The starting design is an antibody Fv set against a calcium/calmodulin-dependent protein kinase II association-domain protein from the Terrabacteria group. All structures and binding outcomes here come from a computational model, not from measurement.

Target: MANNPGTTEEEIWNTLHRHLHSVFSRDVATYKATTGEDLSLYEWFITPHRQDGLDFHFFMIKHGWAGTDANFRYDLWEPRLQLYGTPGAETTAVVSYTFMLSVATADETITHRQHNESRVLIKGEHGWQIVHVHKSPSWAAPYQAG

Starting design: VH: QVQLQESGPGLVKPSETLSLTCTVSGFITDEDLFHWVRQAPGKGLEWLGVIFYSGYTQYNTPFTSRLTISVDTSKNQFSLKLSSVTAADTAVYYCARSDIDDGAHWGQGTLVTVSS VL: EIVLTQSPDFQSVTPKEKVTITCRASQSVSDFLHWYQQKPDQSPKLLIKHVSTLESGIPSRFSGSGSGTDFTLTINSLEAEDAATYYCQQEKGFPFTFGQGTKLEIK

Here is the predicted structure of the unmutated complex.
Amino acid sequence: MANNPGTTEEEIWNTLHRHLHSVFSRDVATYKATTGEDLSLYEWFITPHRQDGLDFHFFMIKHGWAGTDANFRYDLWEPRLQLYGTPGAETTAVVSYTFMLSVATADETITHRQHNESRVLIKGEHGWQIVHVHKSPSWAAPYQAG
Amino acid sequence: QVQLQESGPGLVKPSETLSLTCTVSGFITDEDLFHWVRQAPGKGLEWLGVIFYSGYTQYNTPFTSRLTISVDTSKNQFSLKLSSVTAADTAVYYCARSDIDDGAHWGQGTLVTVSS
Amino acid sequence: EIVLTQSPDFQSVTPKEKVTITCRASQSVSDFLHWYQQKPDQSPKLLIKHVSTLESGIPSRFSGSGSGTDFTLTINSLEAEDAATYYCQQEKGFPFTFGQGTKLEIK
């Protein structure tokens, strides 16, 4: 069911899942194929500054900074897709969700990390590609109201 | 084979800016990292920082206020500027290039002396 | 910051003997640990990448082992030209760091 090529929605979700899996499996080729070369990204737990381009992400993926072994699973909570362009020929998508990563350690303890993500995808000549990513905390608001 | 060559003045006055250039022979790709490392006389190796092909930098903590690394991919060059130098900055300065997931290959190094 | 501590700081060795140098990390560096050789008045030369992979052109008497926090460089049947200072380096995370070095001399 996850692989129904007749719908644009399923194509976008498949691209996202290939992209996300590539990060945790150190698959730089798939990461590159699903990501625009002009990527912009905010990922606060790595650096507070916007990251532009792909080379730092290639470094992170190859060096295992996603914290991944073979023992991981991720889940997308409350996924939403906003699709823009001419119906049947859409060119732009925004996906939003809460990302949950579950990792099993060697002693079978399971740890969880979560955060919110939004991503912008553009349909190019070779398919959909992610061109912007924003991540934020999902467990506490940083602003304190008086 | 890729080769690296450091160039720049060997003598710098205290409080001035140390400026070095590294010229890389061969092809540069978006998987290359460019490093500066120094070695004070008789001492060990001290990593100063790295610049990615894209221009993204990371500096060792003691140098964040004084160090600038830049890259000019059209000239196959990257550079170091270290401001407000003192005698403690006297060292052999090495440039180095690594693939993203491999260790580095180094230039021959250049001695920079900070003296009046 | 990940601190790398090498042992010993200095060793005087006889040719043809086996030499072992250790590198201990203050936290796991996985397999992002490299070894460099530096001869007097020369730049460092990459010997071993990713713990155990010999760089092209390095004699097979050099080998590396370990994982996580504990790493070993071994020289089987030491040669006179192996007199040098040896450094481990981690590239797991920023800042990249070197061990303090181990100087080998020939008796």
């Amino acid at each position: 069911m996850a692989n129904n090529p007749g719908t644009t929605e399923e194509e976008i979700w498949n691209t996202l899942h290939r992209h996300l899996h590539s990060v945790f499996s150190r698959d730089v080729a798939t990461y590159k194929a699903t990501t625009g070369e002009d990527l912009s990204l905010y990922e606060w737990f790595i650096t507070p500054h916007r990251q532009d381009g792909l080379d730092f992400h290639f470094f992170m993926i190859k060096h295992g900074w996603a914290g991944t072994d073979a023992n991981f699973r991720y889940d997308l909570w409350e996924p939403r897709l906003q699709l823009y362009g001419t119906p049947g020929a859409e060119t732009t998508a925004v996906v939003s969700y809460t990302f949950m990563l579950s990792v099993a350690t060697a002693d079978e303890t399971i740890t969880h990390r979560q955060h919110n993500e939004s991503r912008v995808l553009i349909k190019g000549e070779h398919g959909w590609q992610i061109v912007h990513v924003h991540k934020s905390p999902s467990w506490a608001a940083p602003y304190q109201a008086g | 084979q890729v080769q690296l060559q450091e160039s720049g003045p060997g003598l710098v006055k205290p409080s001035e800016t140390l400026s070095l250039t590294c010229t890389v022979s061969g092809f540069i790709t978006d998987e290359d990292l460019f490093h500066w490392v120094r070695q004070a006389p008789g001492k060990g190796l001290e990593w100063l920082g790295v610049i990615f092909y894209s221009g993204y930098t990371q500096y060792n903590t003691p140098f964040t206020s004084r160090l600038t690394i830049s890259v000019d991919t059209s000239k196959n060059q990257f550079s170091l500027k270290l401001s407000s130098v003192t005698a403690a900055d006297t060292a052999v300065y090495y440039c180095a290039r690594s693939d993203i997931d491999d260790g580095a290959h180094w230039g021959q190094g250049t001695l920079v002396t900070v003296s009046s | 910051e990940i601190v790398l501590t090498q042992s010993p700081d200095f060793q005087s060795v006889t040719p043809k003997e086996k030499v072992t140098i250790t590198c201990r990390a203050s936290q796991s560096v996985s397999d992002f640990l490299h070894w460099y050789q530096q001869k007097p008045d020369q730049s460092p030369k990459l010997l071993i990448k990713h713990v155990s992979t010999l760089e092209s052109g390095i004699p097979s008497r050099f080998s590396g082992s370990g994982s996580g926090t504990d790493f070993t460089l071994t020289i089987n049947s030491l040669e006179a030209e192996d007199a040098a200072t040896y450094y481990c380096q981690q590239e797991k995370g920023f800042p990249f760091t070197f061990g303090q070095g181990t100087k080998l001399e020939i008796k």

Binder residues carry H: for the heavy chain or L: for the light chain, and target residues have no prefix. Numbering is sequential along each chain.

The antibody sits mainly on a helical stretch of the target. H:Leu33, H:Phe52, H:Ile100, L:Phe94 and L:Phe96 gather around Phe59. To one side, CDR-H2 hydrogen-bonds to Asp55. To the other, the light chain meets His63 and Trp65, while H:Glu31 forms a salt bridge with Lys62. Each candidate is compared with the baseline, the best design so far.

## Candidate 1

Problem: H:Ser54 hydrogen-bonds to Asp55 through both backbone and side chain. What does H:Ser54Pro do?

Solution: It is predicted to impair binding and is dropped. No reliable pose emerges, but proline has neither a backbone NH nor a hydroxyl, so it probably forfeits those bonds.

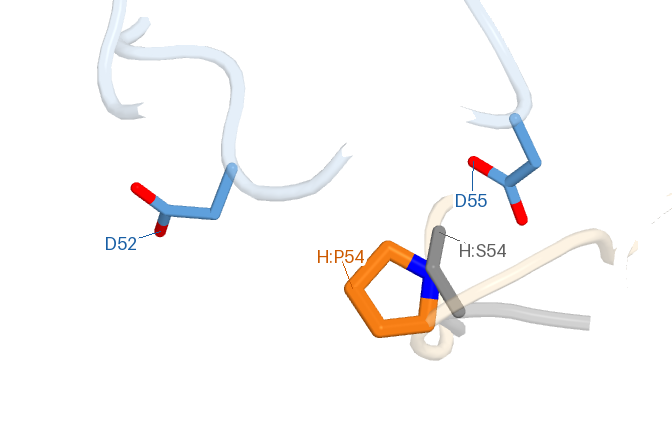
H:Ser54Pro is laid onto the baseline pose near Asp52 and Asp55, with the old side chain gray, the new one orange and target residues blue. Dashes in these pictures mark polar contacts in a single prediction; the text goes by what most predictions agree on, which may be fewer bonds.

## Candidate 2

Problem: H:Ser54 bonds to Asp55, and L:Phe94 rests on Phe59 and Trp65. How do H:Ser54Asp and L:Phe94Met fare together?

Solution: The pair scores below the baseline, which stays. The model cannot place it confidently. Repulsion between the new aspartate and Asp55 is plausible, though losing the light-chain ring may also matter.

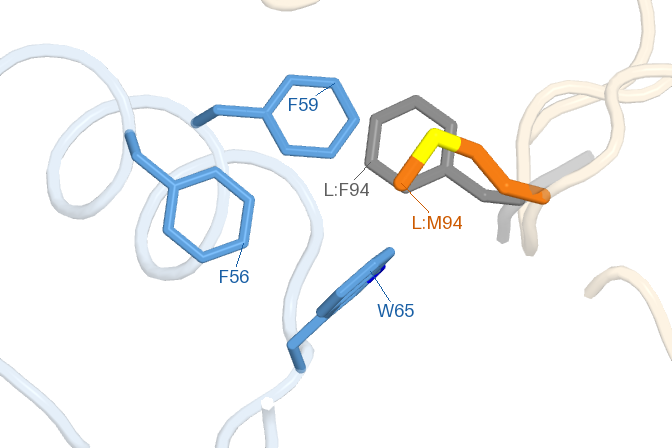
L:Phe94Met is overlaid on the baseline pose beside Phe56, Phe59 and Trp65.

## Candidate 3

Problem: H:Phe52 lies against Asp55, Phe56 and Phe59, and H:Tyr56 against Phe56. What follows from H:Phe52Tyr with H:Tyr56Arg?

Solution: The modelled interaction gets weaker, so neither is kept. The geometry is uncertain. Both changes bring more polarity to an aromatic patch, and either could be responsible.

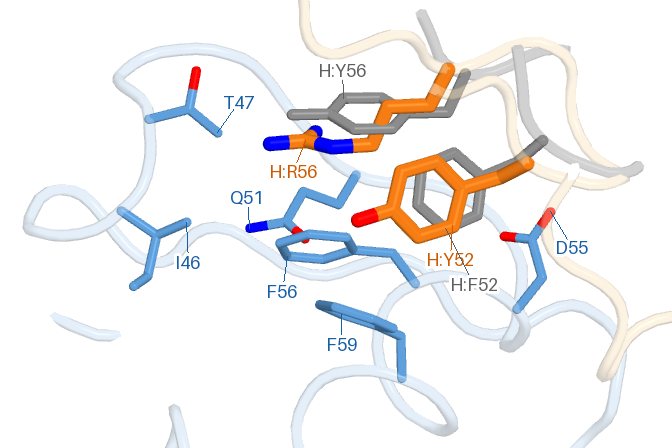
H:Phe52Tyr and H:Tyr56Arg appear with target residues including Asp55, Phe56 and Phe59.

## Candidate 4

Problem: Suppose H:Phe52Arg alone replaces the ring touching Asp55, Phe56 and Phe59. Where does that rank?

Solution: It ranks lower and is set aside, with no dependable pose. Arginine could in principle pair with Asp55, but burying a charge against phenylalanines likely costs more than it returns.

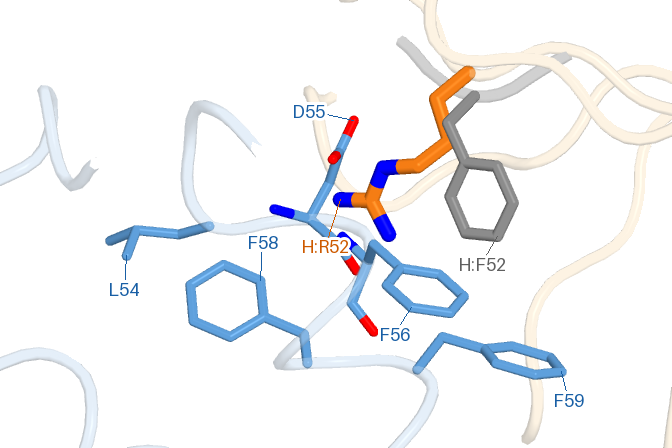
H:Phe52Arg is laid onto the baseline pose among Leu54, Asp55, Phe56, Phe58 and Phe59.

## Candidate 5

Problem: H:Tyr53 bonds to Asp55 through its backbone. What should we expect from H:Tyr53Lys?

Solution: The change is predicted to improve binding and enters the baseline. The backbone bond persists, and H:Asp30 now touches Phe58 and Asp55, bringing like charges close. H:Asp101 eases off Lys62, and L:Lys92 loses its bond to the His63 backbone. The new lysine may help by offsetting the neighbouring negative charges, although no salt bridge appears.

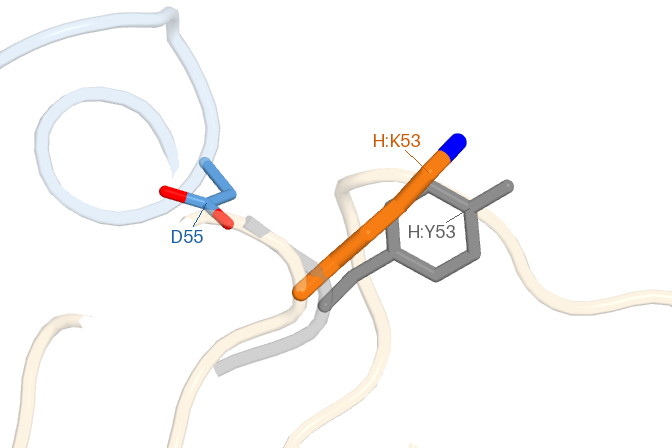
H:Tyr53Lys is shown beside Asp55.

## Candidate 6

Problem: H:Lys53 bonds to Asp55 through its backbone, H:Tyr56 leans on Phe56, and H:Asp101 only grazes Lys62 and His63. What happens with H:Lys53Tyr, H:Tyr56Ser and H:Asp101Glu?

Solution: By the model, this candidate is less likely to bind, and the baseline holds. Its placement is unclear. Undoing the lysine and removing a ring from Phe56 are both plausible costs, but their effects cannot be separated.

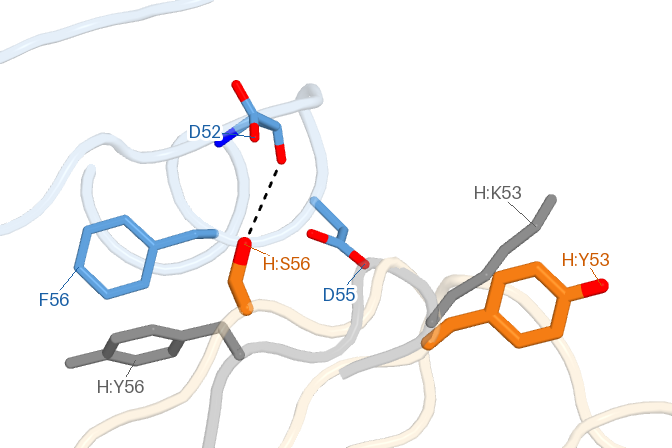
H:Tyr56Ser and H:Lys53Tyr are drawn with Asp52, Asp55 and Phe56.

## Candidate 7

Problem: H:Phe52 still covers Asp55, Phe56 and Phe59. How does H:Phe52Asp compare?

Solution: It scores far below the baseline and is discarded. No trustworthy pose results. Aspartate probably gives up nonpolar packing while also setting a negative charge beside Asp55.

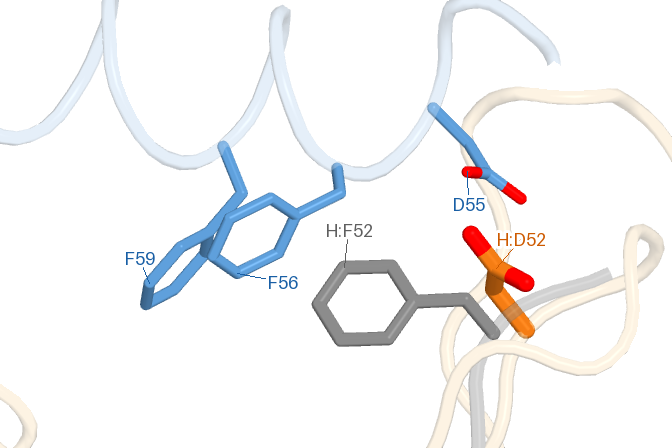
H:Phe52Asp is superimposed on the baseline pose with Asp55, Phe56 and Phe59.

## Candidate 8

Problem: L:Phe32 rests against His63. What does the hydroxyl added by L:Phe32Tyr do?

Solution: Predicted binding is about the same, so phenylalanine stays. Tyrosine keeps the His63 contact and hydrogen-bonds to the Lys62 backbone. That bond may merely repay the cost of displacing water.

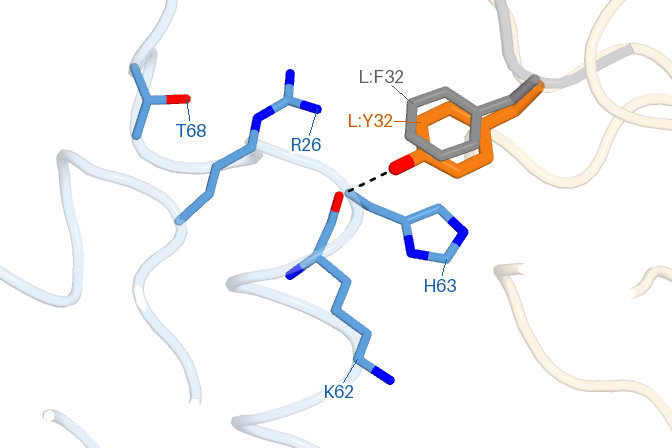
L:Phe32Tyr appears with Arg26, Lys62, His63 and Thr68.

## Candidate 9

Problem: H:Asp30 touches Phe58 and the like-charged Asp55, L:Phe32 touches His63, and L:Phe94 touches Phe59. What comes of H:Asp30Ser, L:Phe32Lys and L:Phe94Leu?

Solution: The modelled interaction gets much weaker, and none is retained. Without a settled pose, the cause is open. Losing both rings, or adding lysine near Arg26 and Lys62, may outweigh any relief of repulsion at Asp55.

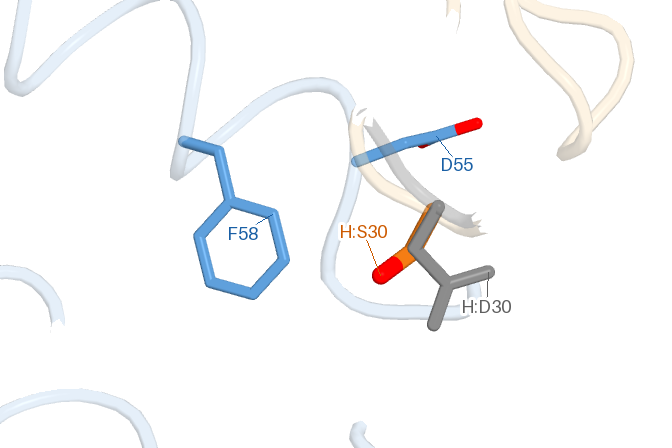
H:Asp30Ser is shown with Asp55 and Phe58.

## Candidate 10

Problem: H:Phe52 contacts Asp55, Phe56 and Phe59, while L:Phe32 meets His63 and L:Phe94 meets Phe59. Where do H:Phe52Ile, L:Phe32Ser and L:Phe94Trp leave the design?

Solution: It ranks higher, and all three carry forward. The pose shifts. Isoleucine and tryptophan keep their predecessors' partners, and serine hydrogen-bonds to Arg26. H:Asp30 now touches Leu54 and bonds to its backbone, H:Glu31 gains a salt bridge with Lys32, and L:Phe96 leaves Phe59. The new fit seems to preserve a nonpolar core while adding polar contacts around it, but no single change can take the credit.

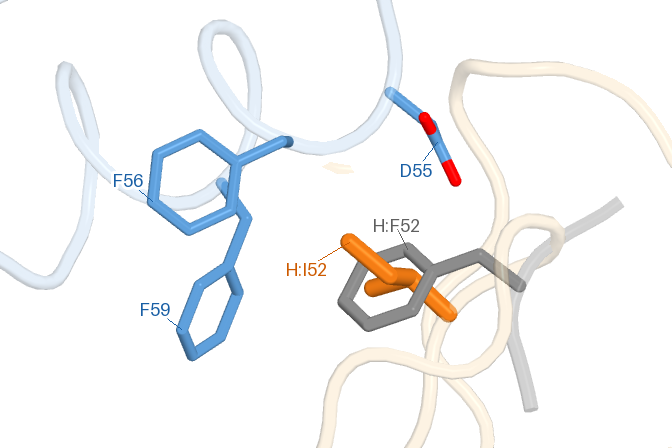
H:Phe52Ile is drawn against Asp55, Phe56 and Phe59.

## Candidate 11

Problem: H:Ile52 now sits against Asp55, Phe56 and Phe59. What is the effect of H:Ile52His?

Solution: It is predicted to impair binding severely, so isoleucine remains. The model finds no convincing arrangement. Histidine is aromatic but polar, and the series at this position suggests that hydrophobicity matters more than a ring.

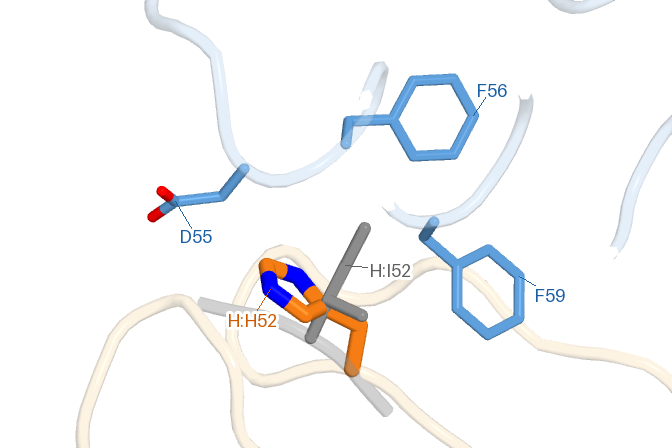
H:Ile52His appears beside Asp55, Phe56 and Phe59.

## Candidate 12

Problem: In the current pose, H:Asp101 forms a salt bridge with Lys62, and L:Gly93 just brushes His63. How do H:Asp101Glu and L:Gly93Arg fare?

Solution: This candidate scores above the baseline and replaces it. Glutamate keeps the salt bridge, and arginine hydrogen-bonds to the backbones of His63 and Gly64. His63 also gains a bond from the L:Lys92 backbone and packing from L:Trp94. Arginine's reach plausibly helps, though neither change is tested alone.

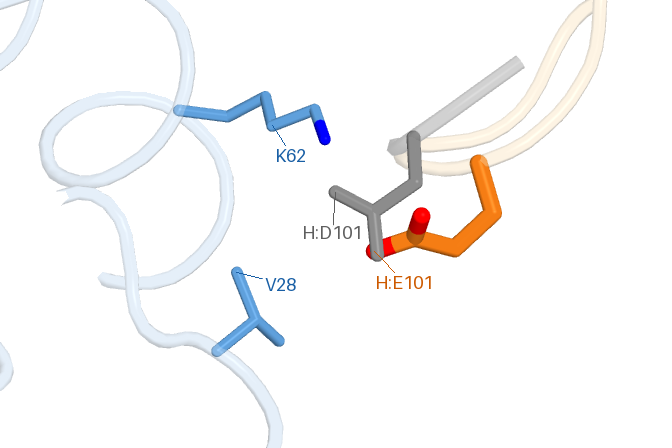
H:Asp101Glu is shown with Val28 and Lys62.

## Candidate 13

Problem: H:Leu33 presses on Phe59. What does H:Leu33Tyr do there?

Solution: The modelled interaction gets stronger, and tyrosine joins the baseline. It lies against both Phe59 and His63 and hydrogen-bonds to the latter. Lys62 gains a bond from the H:Ile100 backbone and a salt bridge with H:Asp102. A ring with a polar tip likely suits this boundary between nonpolar and polar surface.

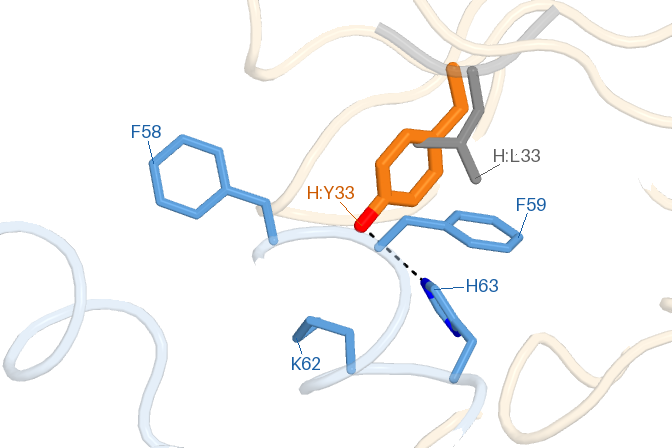
H:Leu33Tyr is drawn among Phe58, Phe59, Lys62 and His63.

## Candidate 14

Problem: H:Tyr33 engages Phe59 and His63. H:Ile100 touches Val28 and Phe58, with a backbone bond to Lys62. L:Lys92 lies against the like-charged Arg26, with a backbone bond to His63. What results from H:Tyr33Leu, H:Ile100Tyr and L:Lys92Ile?

Solution: The candidate ranks about level with the baseline, which stands. H:Leu33 touches only Phe59, and the H:Asp102 salt bridge disappears. H:Tyr100 spreads over Phe58, Phe59, Lys62 and His63, bonding to the Phe59 backbone. L:Ile92 keeps its backbone bond and touches Arg26 and Thr68, while L:Arg93 gains a bond to the Ala66 backbone. These gains may offset the loss of H:Tyr33.

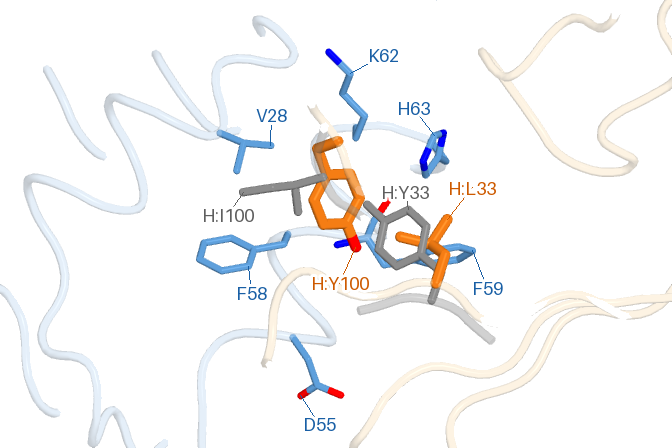
H:Ile100Tyr and H:Tyr33Leu appear with Val28, Asp55, Phe58, Phe59, Lys62 and His63.

## The resulting design

Candidate 13 is the best overall, and by the model it is far more likely to bind than the start. It carries H:Leu33Tyr, H:Phe52Ile, H:Tyr53Lys, H:Asp101Glu, L:Phe32Ser, L:Gly93Arg and L:Phe94Trp, and its interface is predicted with confidence.

Final design: VH: QVQLQESGPGLVKPSETLSLTCTVSGFITDEDYFHWVRQAPGKGLEWLGVIIKSGYTQYNTPFTSRLTISVDTSKNQFSLKLSSVTAADTAVYYCARSDIEDGAHWGQGTLVTVSS VL: EIVLTQSPDFQSVTPKEKVTITCRASQSVSDSLHWYQQKPDQSPKLLIKHVSTLESGIPSRFSGSGSGTDFTLTINSLEAEDAATYYCQQEKRWPFTFGQGTKLEIK

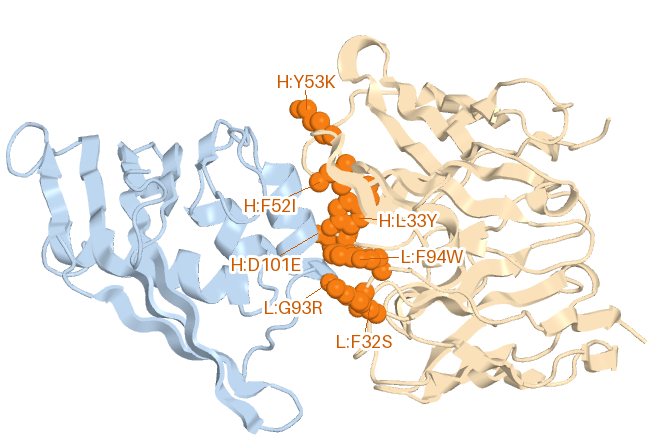
The final complex shows the target in pale blue and the binder in pale orange, with side chains that differ from the start as orange spheres.

What does this target want from a binder? The predictions favor nonpolar cover for Phe56, Phe58 and Phe59, supplied chiefly by H:Ile52, H:Ile100 and the rings of H:Tyr33, H:Tyr56, L:Trp94 and L:Phe96. Tyrosine is preferred to leucine at H:33, where it also bonds to His63.

Around that core, they favor hydrogen-bond donors and complementary charges. H:Ser54 and the H:Lys53 backbone hold Asp55, the acids H:Glu31 and H:Asp102 pair with Lys32 and Lys62, L:Ser32 meets Arg26, and L:Arg93 reaches the backbone of His63 and Gly64. Among the retained changes, only H:Tyr53Lys and H:Leu33Tyr show a predicted benefit in isolation.

The predictions disfavor charged residues or histidine at H:52 and proline at H:54. Less certainly, because the evidence comes from combined changes, they also disfavor an acid at H:54 and losing the ring at H:56.